Changing a nanobody's side chains against a HicB family antitoxin

The target was a HicB family antitoxin from a type II toxin-antitoxin system of Bacillota. Its site was a largely acidic stretch of strands and loops, with a helix at one edge.

Target sequence: MNYEYEADEDGRYAGSIEEIEYIVADGANLEELRANLTHHLMDYVNDYMNEYQRYFNASNTKKHAPYVLRILFEDDAESVASMLHGDAQLE

Starting nanobody: EVQLVESGGGLVQAGGSLGLSCSASGLDDIGFRMGWYRQAPGKQREFVARIYVSGLEIYADTVKGRFTISRDNAKNTVYLQMNSLKPEDTAVYYCSSRVLRRSSYWGQGTLVTVSS

The two are predicted to dock like this:
């Protein structure tokens, strides 16, 4: 899975997961950003599985199911973080 | 269509308080930061406060300690509580929301007038 990120005028990094665009985070550096994206992704997977019928039957979140199921088999945050690859945006 | 709508502006005496709110509608993506800027007549727009989706708050030195920004991510709404208002706080206050890889979205503004 890939994430896009940018630095802003405050020196802060913001990013989102391309495959699940609702997952947005920020951090003081890229390491913190990646950790925060990982945490939010794991929270989303838990929420999705707890209410699977609601998420899978909604048109805007149905497409996330393959990615949610793939993350579901990971045991810890480091394993999930290893699946995230940064795509720097230079403007 | 994305729309940002500010509310809560008005006339207040110096030393008073005023609360602003800004609701975003039609925005599918969550803005990674929302904020408030202001523009007095004949002046450039200036930064007032911003808040990140993480909850980190950043303030301009001129308002620090007097203004408080907050956000409700579920409602896609940002708030500005303004205390100890001064005549120099008189301006049109603009809400903004920034989405990754896009220009910021701006509201139409709400006028705040602080009388002595």
């Amino acid at each position: 899975m890939n994430y896009e990120y940018e630095a802003d005028e405050d020196g802060r990094y913001a990013g989102s997961i391309e495959e699940i665009e609702y997952i947005v985070a920020d951090g003081a550096n890229l390491e913190e950003l990646r950790a925060n994206l990982t945490h939010h992704l794991m929270d989303y997977v838990n929420d999705y599985m707890n209410e699977y019928q609601r998420y899978f039957n909604a048109s805007n979140t149905k497409k996330h199911a393959p990615y949610v199921l793939r993350i579901l088999f990971e045991d810890d945050a480091e394993s999930v973080a290893s699946m995230l690859h940064g795509d720097a945006q230079l403007e | 269509e994305v729309q940002l709508v500010e509310s809560g502006g008005g006339l207040v005496q110096a030393g008073g308080s005023l609360g602003l709110s800004c609701s975003a509608s039609g925005l599918d993506d969550i803005g990674f930061r929302m904020g408030w800027y202001r523009q007095a007549p004949g002046k450039q727009r200036e930064f007032v406060a911003r808040i990140y989706v993480s909850g980190l708050e950043i303030y301009a030195d001129t308002v620090k300690g007097r203004f408080t920004i907050s956000r409700d991510n579920a409602k896609n709404t940002v708030y500005l509580q303004m205390n100890s208002l001064k005549p120099e706080d008189t301006a049109v206050y603009y809400c903004s929301s920034r989405v990754l890889r896009r220009s910021s979205y701006w509201g139409q503004g709400t006028l705040v007038t602080v009388s002595s």

Every structure and outcome here came from prediction, and none was measured. Residues are numbered sequentially along each chain, not by an antibody scheme. Each design was compared with its parent, the best design up to that point.

The first design changed Tyr52 to Gln in the nanobody's CDR2. The tyrosine had hydrogen-bonded to target Asp8 and Asp10 and lain against Asp8, Arg12 and Asp26. The modelled interaction got much weaker. No reliable pose emerged, and I suspect that glutamine, though able to form hydrogen bonds, could not replace the ring's broad surface.

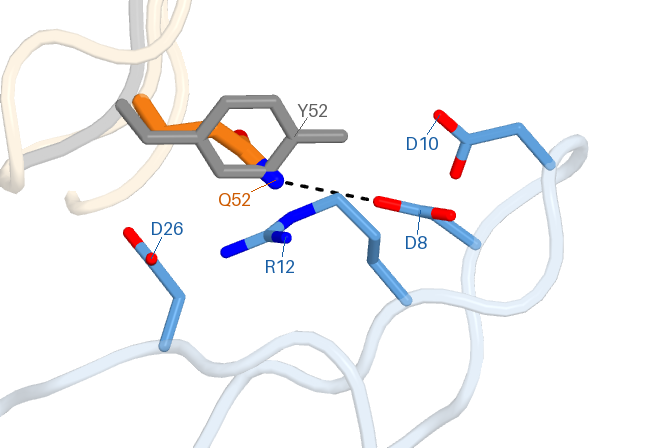
Tyr52 to Gln beside target Asp8, Asp10, Arg12 and Asp26, with the old side chain gray, the new one orange and target residues blue. These views use one predicted model apiece and draw its polar contacts as dashes; only those that persist from model to model count as bonds in the text.

Next came Leu56 to Gly, where the CDR2 leucine had rested on target Arg12. This was a poorer predicted binder, with no well-defined placement. Glycine may have both uncovered the arginine and loosened the loop.

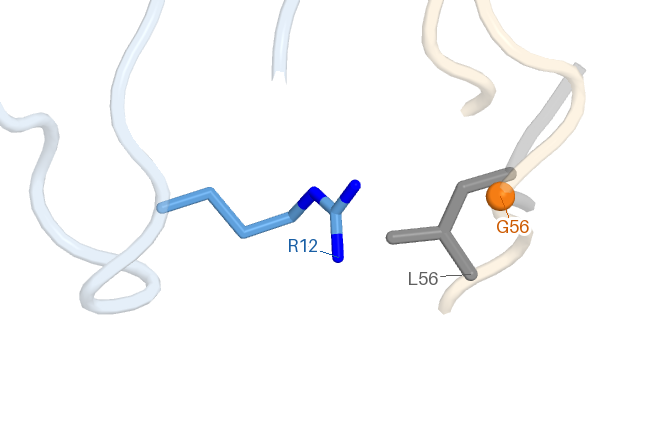
Leu56 to Gly beside target Arg12.

Tyr52 to Ala returned to the ring lodged among target Asp8, Asp10, Arg12 and Asp26. Predicted binding fell sharply. The pose was uncertain, but a methyl group could hardly supply the tyrosine's packing or its hydrogen bonds.

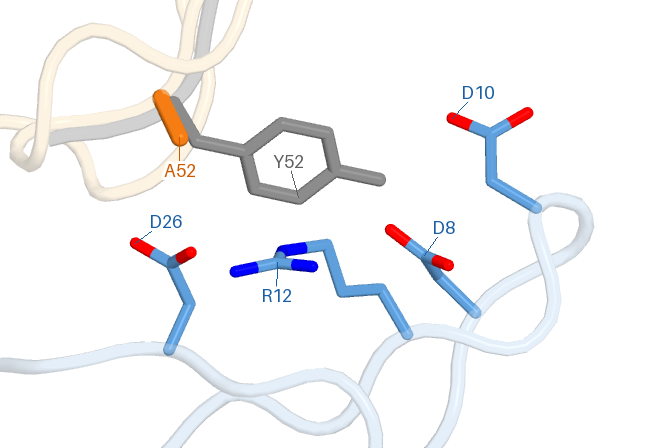
Tyr52 to Ala, laid onto the parent's pose, with target Asp8, Asp10, Arg12 and Asp26.

In CDR3, Arg98 to His replaced a residue that formed salt bridges with target Glu6 and Glu9. The modelled interaction weakened, and the nanobody could not be placed with confidence. Histidine, shorter and mostly neutral, probably served those carboxylates less well.

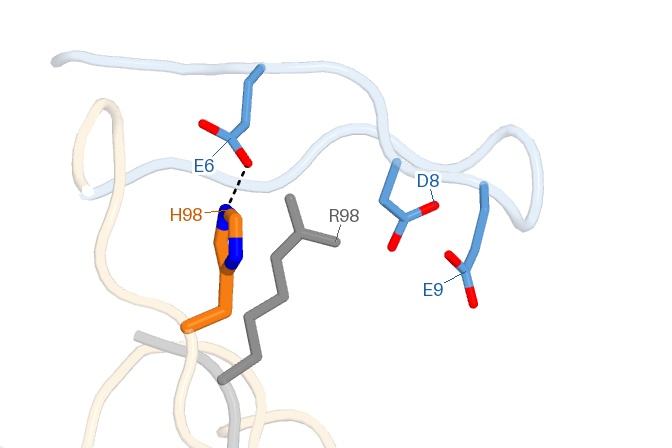
Arg98 to His near target Glu6, Asp8 and Glu9.

Tyr52 to Phe kept the ring and removed the hydroxyl from the residue that hydrogen-bonded to target Asp8 and Asp10. The result was a poorer predicted binder, though less severely so than with glutamine or alanine. It too lacked a reliable pose. Together, the three replacements suggested that both ring and hydroxyl contributed.

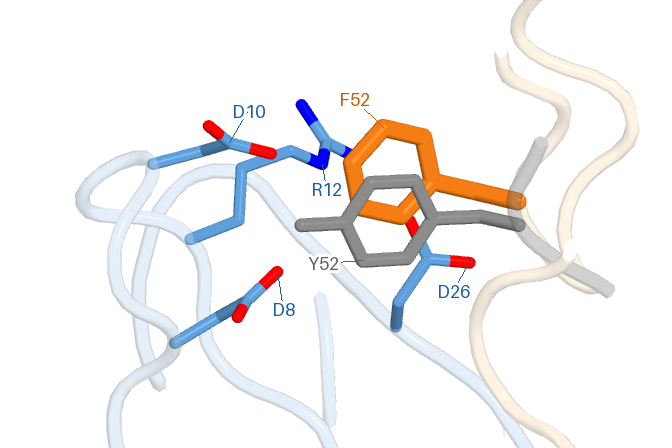
Tyr52 to Phe among target Asp8, Asp10, Arg12 and Asp26.

Arg50 to Ala changed a CDR2 residue paired with target Glu9 and Asp10. The modelled interaction got weaker. There was no dependable pose to inspect, but losing a positive charge beside this acidic loop was a plausible cause.

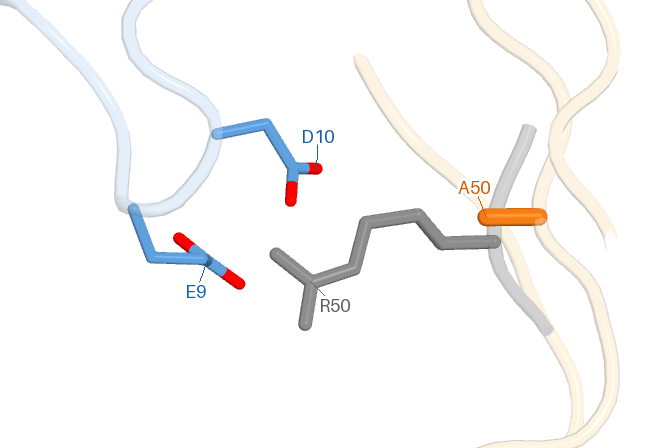
Arg50 to Ala beside target Glu9 and Asp10.

In CDR1, Asp28 to Leu changed a residue with no consistent target contact. This design was a better predicted binder and became the parent. The leucine only grazed target Asn60, and nanobody Arg98 lost its salt bridge to Glu9, so the contacts did not explain the gain. Removing a negative charge near an acidic target may have helped.

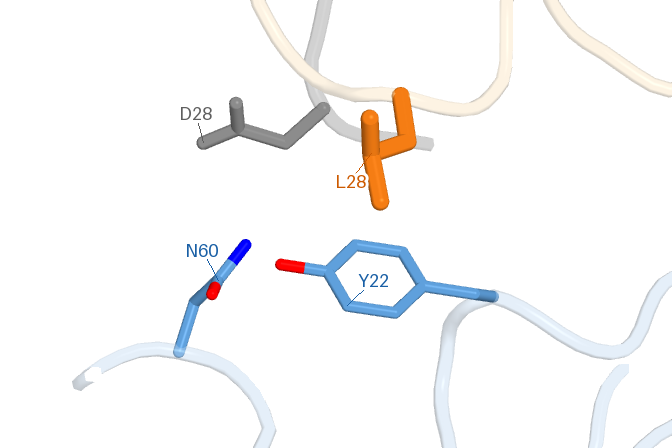
Asp28 to Leu, with the old binder laid onto the new pose, near target Tyr22 and Asn60.

Leu28 to Phe then enlarged the side chain that had brushed target Asn60. Predicted binding was essentially unchanged, and leucine stayed. The phenylalanine lay against target Tyr22 to no evident benefit, which fitted the idea that losing the aspartate mattered more than which hydrophobic residue replaced it.

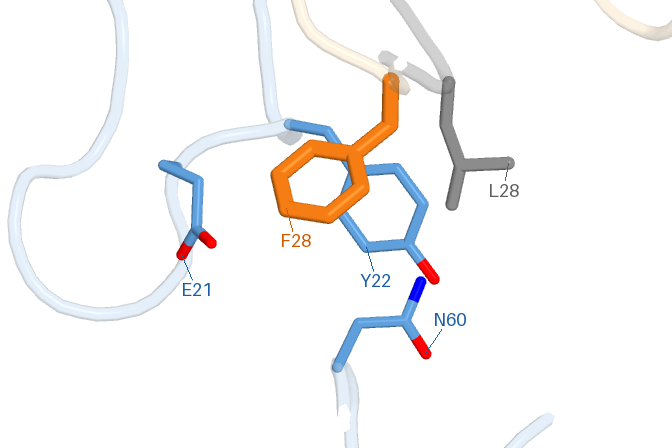
Leu28 to Phe near target Glu21, Tyr22 and Asn60.

Arg101 to Tyr altered a CDR3 residue that made a salt bridge to target Glu4, a hydrogen bond to Gln89 and a backbone hydrogen bond to Glu6. It gave a poorer predicted binder with an unsettled pose. The likely cost was the charge pairing with Glu4, which tyrosine could not provide.

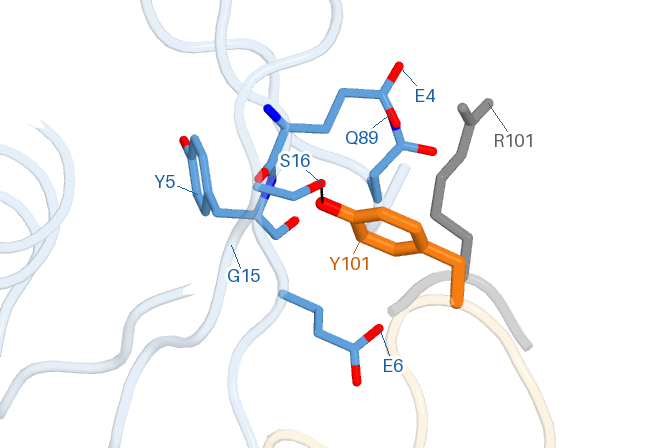
Arg101 to Tyr with target Glu4, Glu6, Gln89 and their neighbors.

Ser54 to Glu changed a CDR2 serine that hydrogen-bonded to target Arg12 and Asp26. The modelled interaction got stronger, and the change was carried forward alongside Leu28. The glutamate kept the backbone hydrogen bond to Asp26, contacted Ala25 and reached the target's helix, touching Asn36 and hydrogen-bonding to His40. That extra reach apparently outweighed having a like charge close to Asp26.

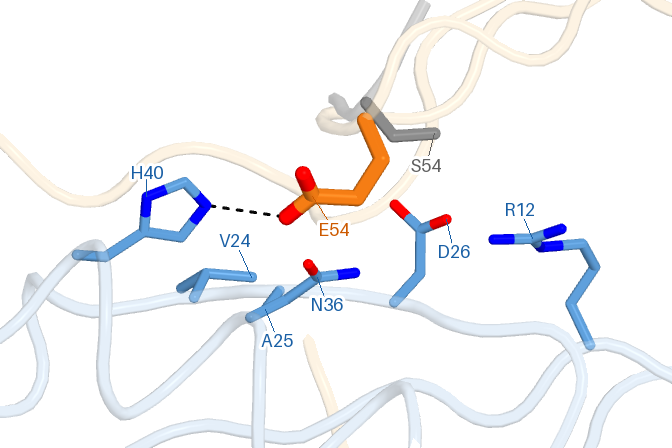
Ser54 to Glu with target Arg12, Ala25, Asp26, Asn36 and His40.

Leu56 to Ala shortened the side chain lying on target Arg12. This was a poorer predicted binder than its parent. Alanine still touched the arginine, so, taken with the glycine result, the position seemed to need leucine's larger nonpolar surface.

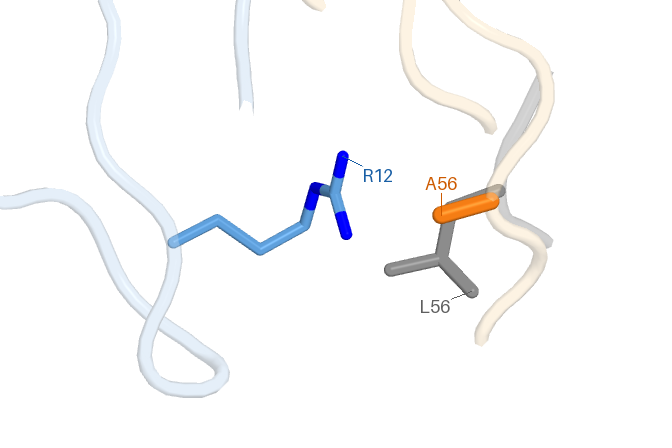
Leu56 to Ala beside target Arg12.

Arg33 to Lys exchanged one positive residue for another in CDR1, where the arginine had bridged target Asp8, Glu9 and Asp10. The modelled interaction weakened. Lysine held Asp8 and Glu9 but lost Asp10, probably because its single amino group could not span what the broad guanidinium had.

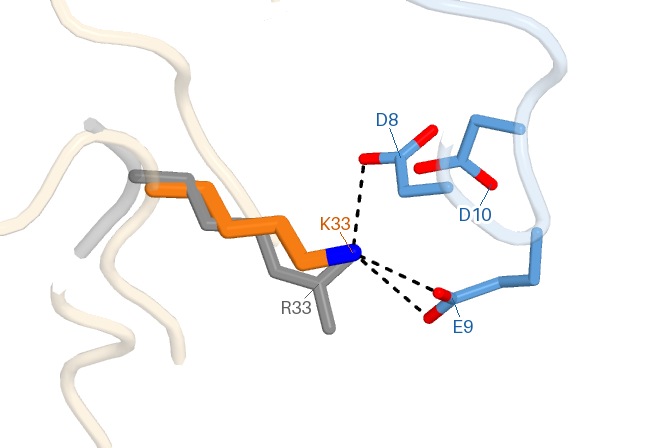
Arg33 to Lys facing target Asp8, Glu9 and Asp10.

Leu100 to Ser changed the CDR3 residue seated across target Glu4, Tyr5, Glu6, Ala14, Gly15 and Ser16. A far poorer predicted binder resulted, without a trustworthy pose. A small polar side chain presumably left this patch of strand surface uncovered.

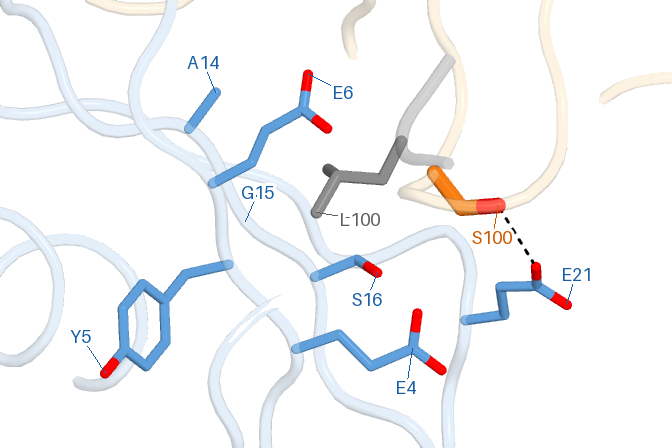
Leu100 to Ser over target Glu4, Tyr5, Glu6, Ala14, Gly15 and Ser16.

Glu54 to Phe put a ring where the glutamate had contacted target Ala25, Asp26, Asn36 and His40. The modelled interaction got much weaker, and the placement became uncertain. Serine and glutamate had both offered side-chain hydrogen bonds, whereas phenylalanine had none and may have been too bulky.

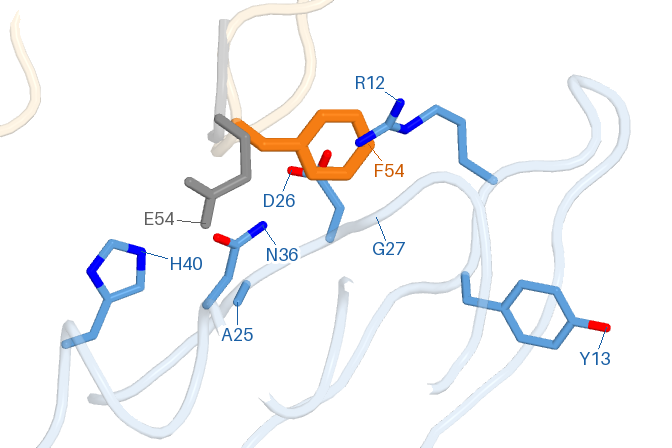
Glu54 to Phe, laid onto the parent's pose, near target Ala25, Asp26, Asn36 and His40.

Asp29 to Gln changed a CDR1 residue that only skimmed target Glu21 and Tyr22. This proved a better predicted binder and became the parent. The glutamine hydrogen-bonded to target Ser16 and the backbone of Glu21, and leaned on Val24. A longer, neutral side chain probably reached these partners while easing repulsion from Glu21.

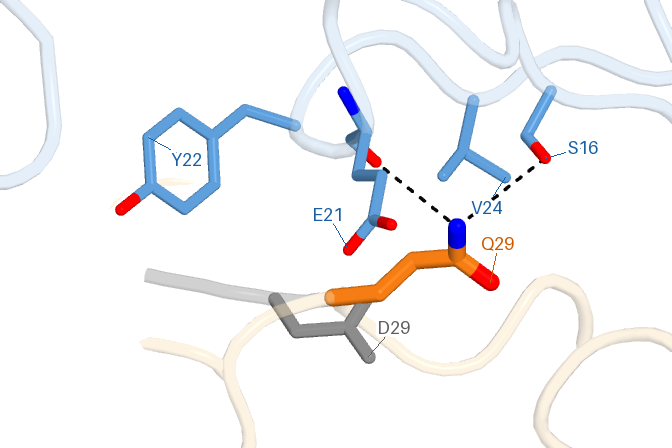
Asp29 to Gln with target Ser16, Glu21, Tyr22 and Val24.

Val53 to Pro replaced a CDR2 residue that sat against target Val24 and made a backbone hydrogen bond to Asp26. Predicted binding dropped steeply, and no convincing pose remained. Proline lacks an amide hydrogen and restricts the backbone, so it may have broken that bond or distorted the loop.

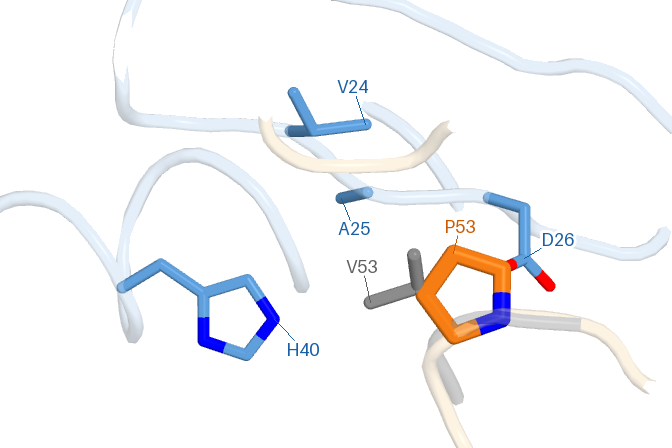
Val53 to Pro, laid onto the parent's pose, beside target Val24, Ala25, Asp26 and His40.

The best design overall combined Asp28 to Leu, Asp29 to Gln and Ser54 to Glu. It was a far better predicted binder than the starting nanobody, with a confidently modelled interface in which its Leu28 now rested on target Tyr22.

Final nanobody: EVQLVESGGGLVQAGGSLGLSCSASGLLQIGFRMGWYRQAPGKQREFVARIYVEGLEIYADTVKGRFTISRDNAKNTVYLQMNSLKPEDTAVYYCSSRVLRRSSYWGQGTLVTVSS

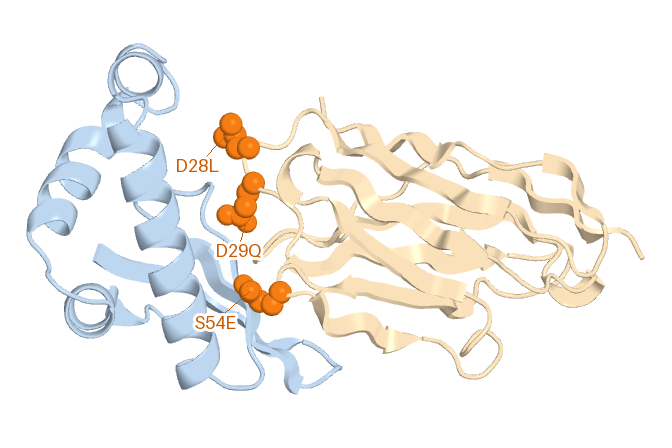
The final complex, with the target pale blue, the nanobody pale orange and the changed side chains Leu28, Gln29 and Glu54 as orange spheres.

The predictions favored a binder that met the target's acidic residues with arginines: Arg33 and Arg50 at the stretch from Asp8 to Asp10, Arg98 at Glu6 and Arg101 at Glu4. They also favored the binder's Tyr52 with both ring and hydroxyl, Leu100 across the strands, Leu56 on target Arg12, and Val53 with its backbone bonded to target Asp26. At the edges, they preferred a hydrophobic residue at binder position 28, a neutral hydrogen-bonding glutamine at 29, and a glutamate at 54 long enough to reach target His40. They argued against aspartate at 28 or 29, shrinking the packing residues, proline at 53, phenylalanine at 54, and replacing the arginines, even with lysine at 33.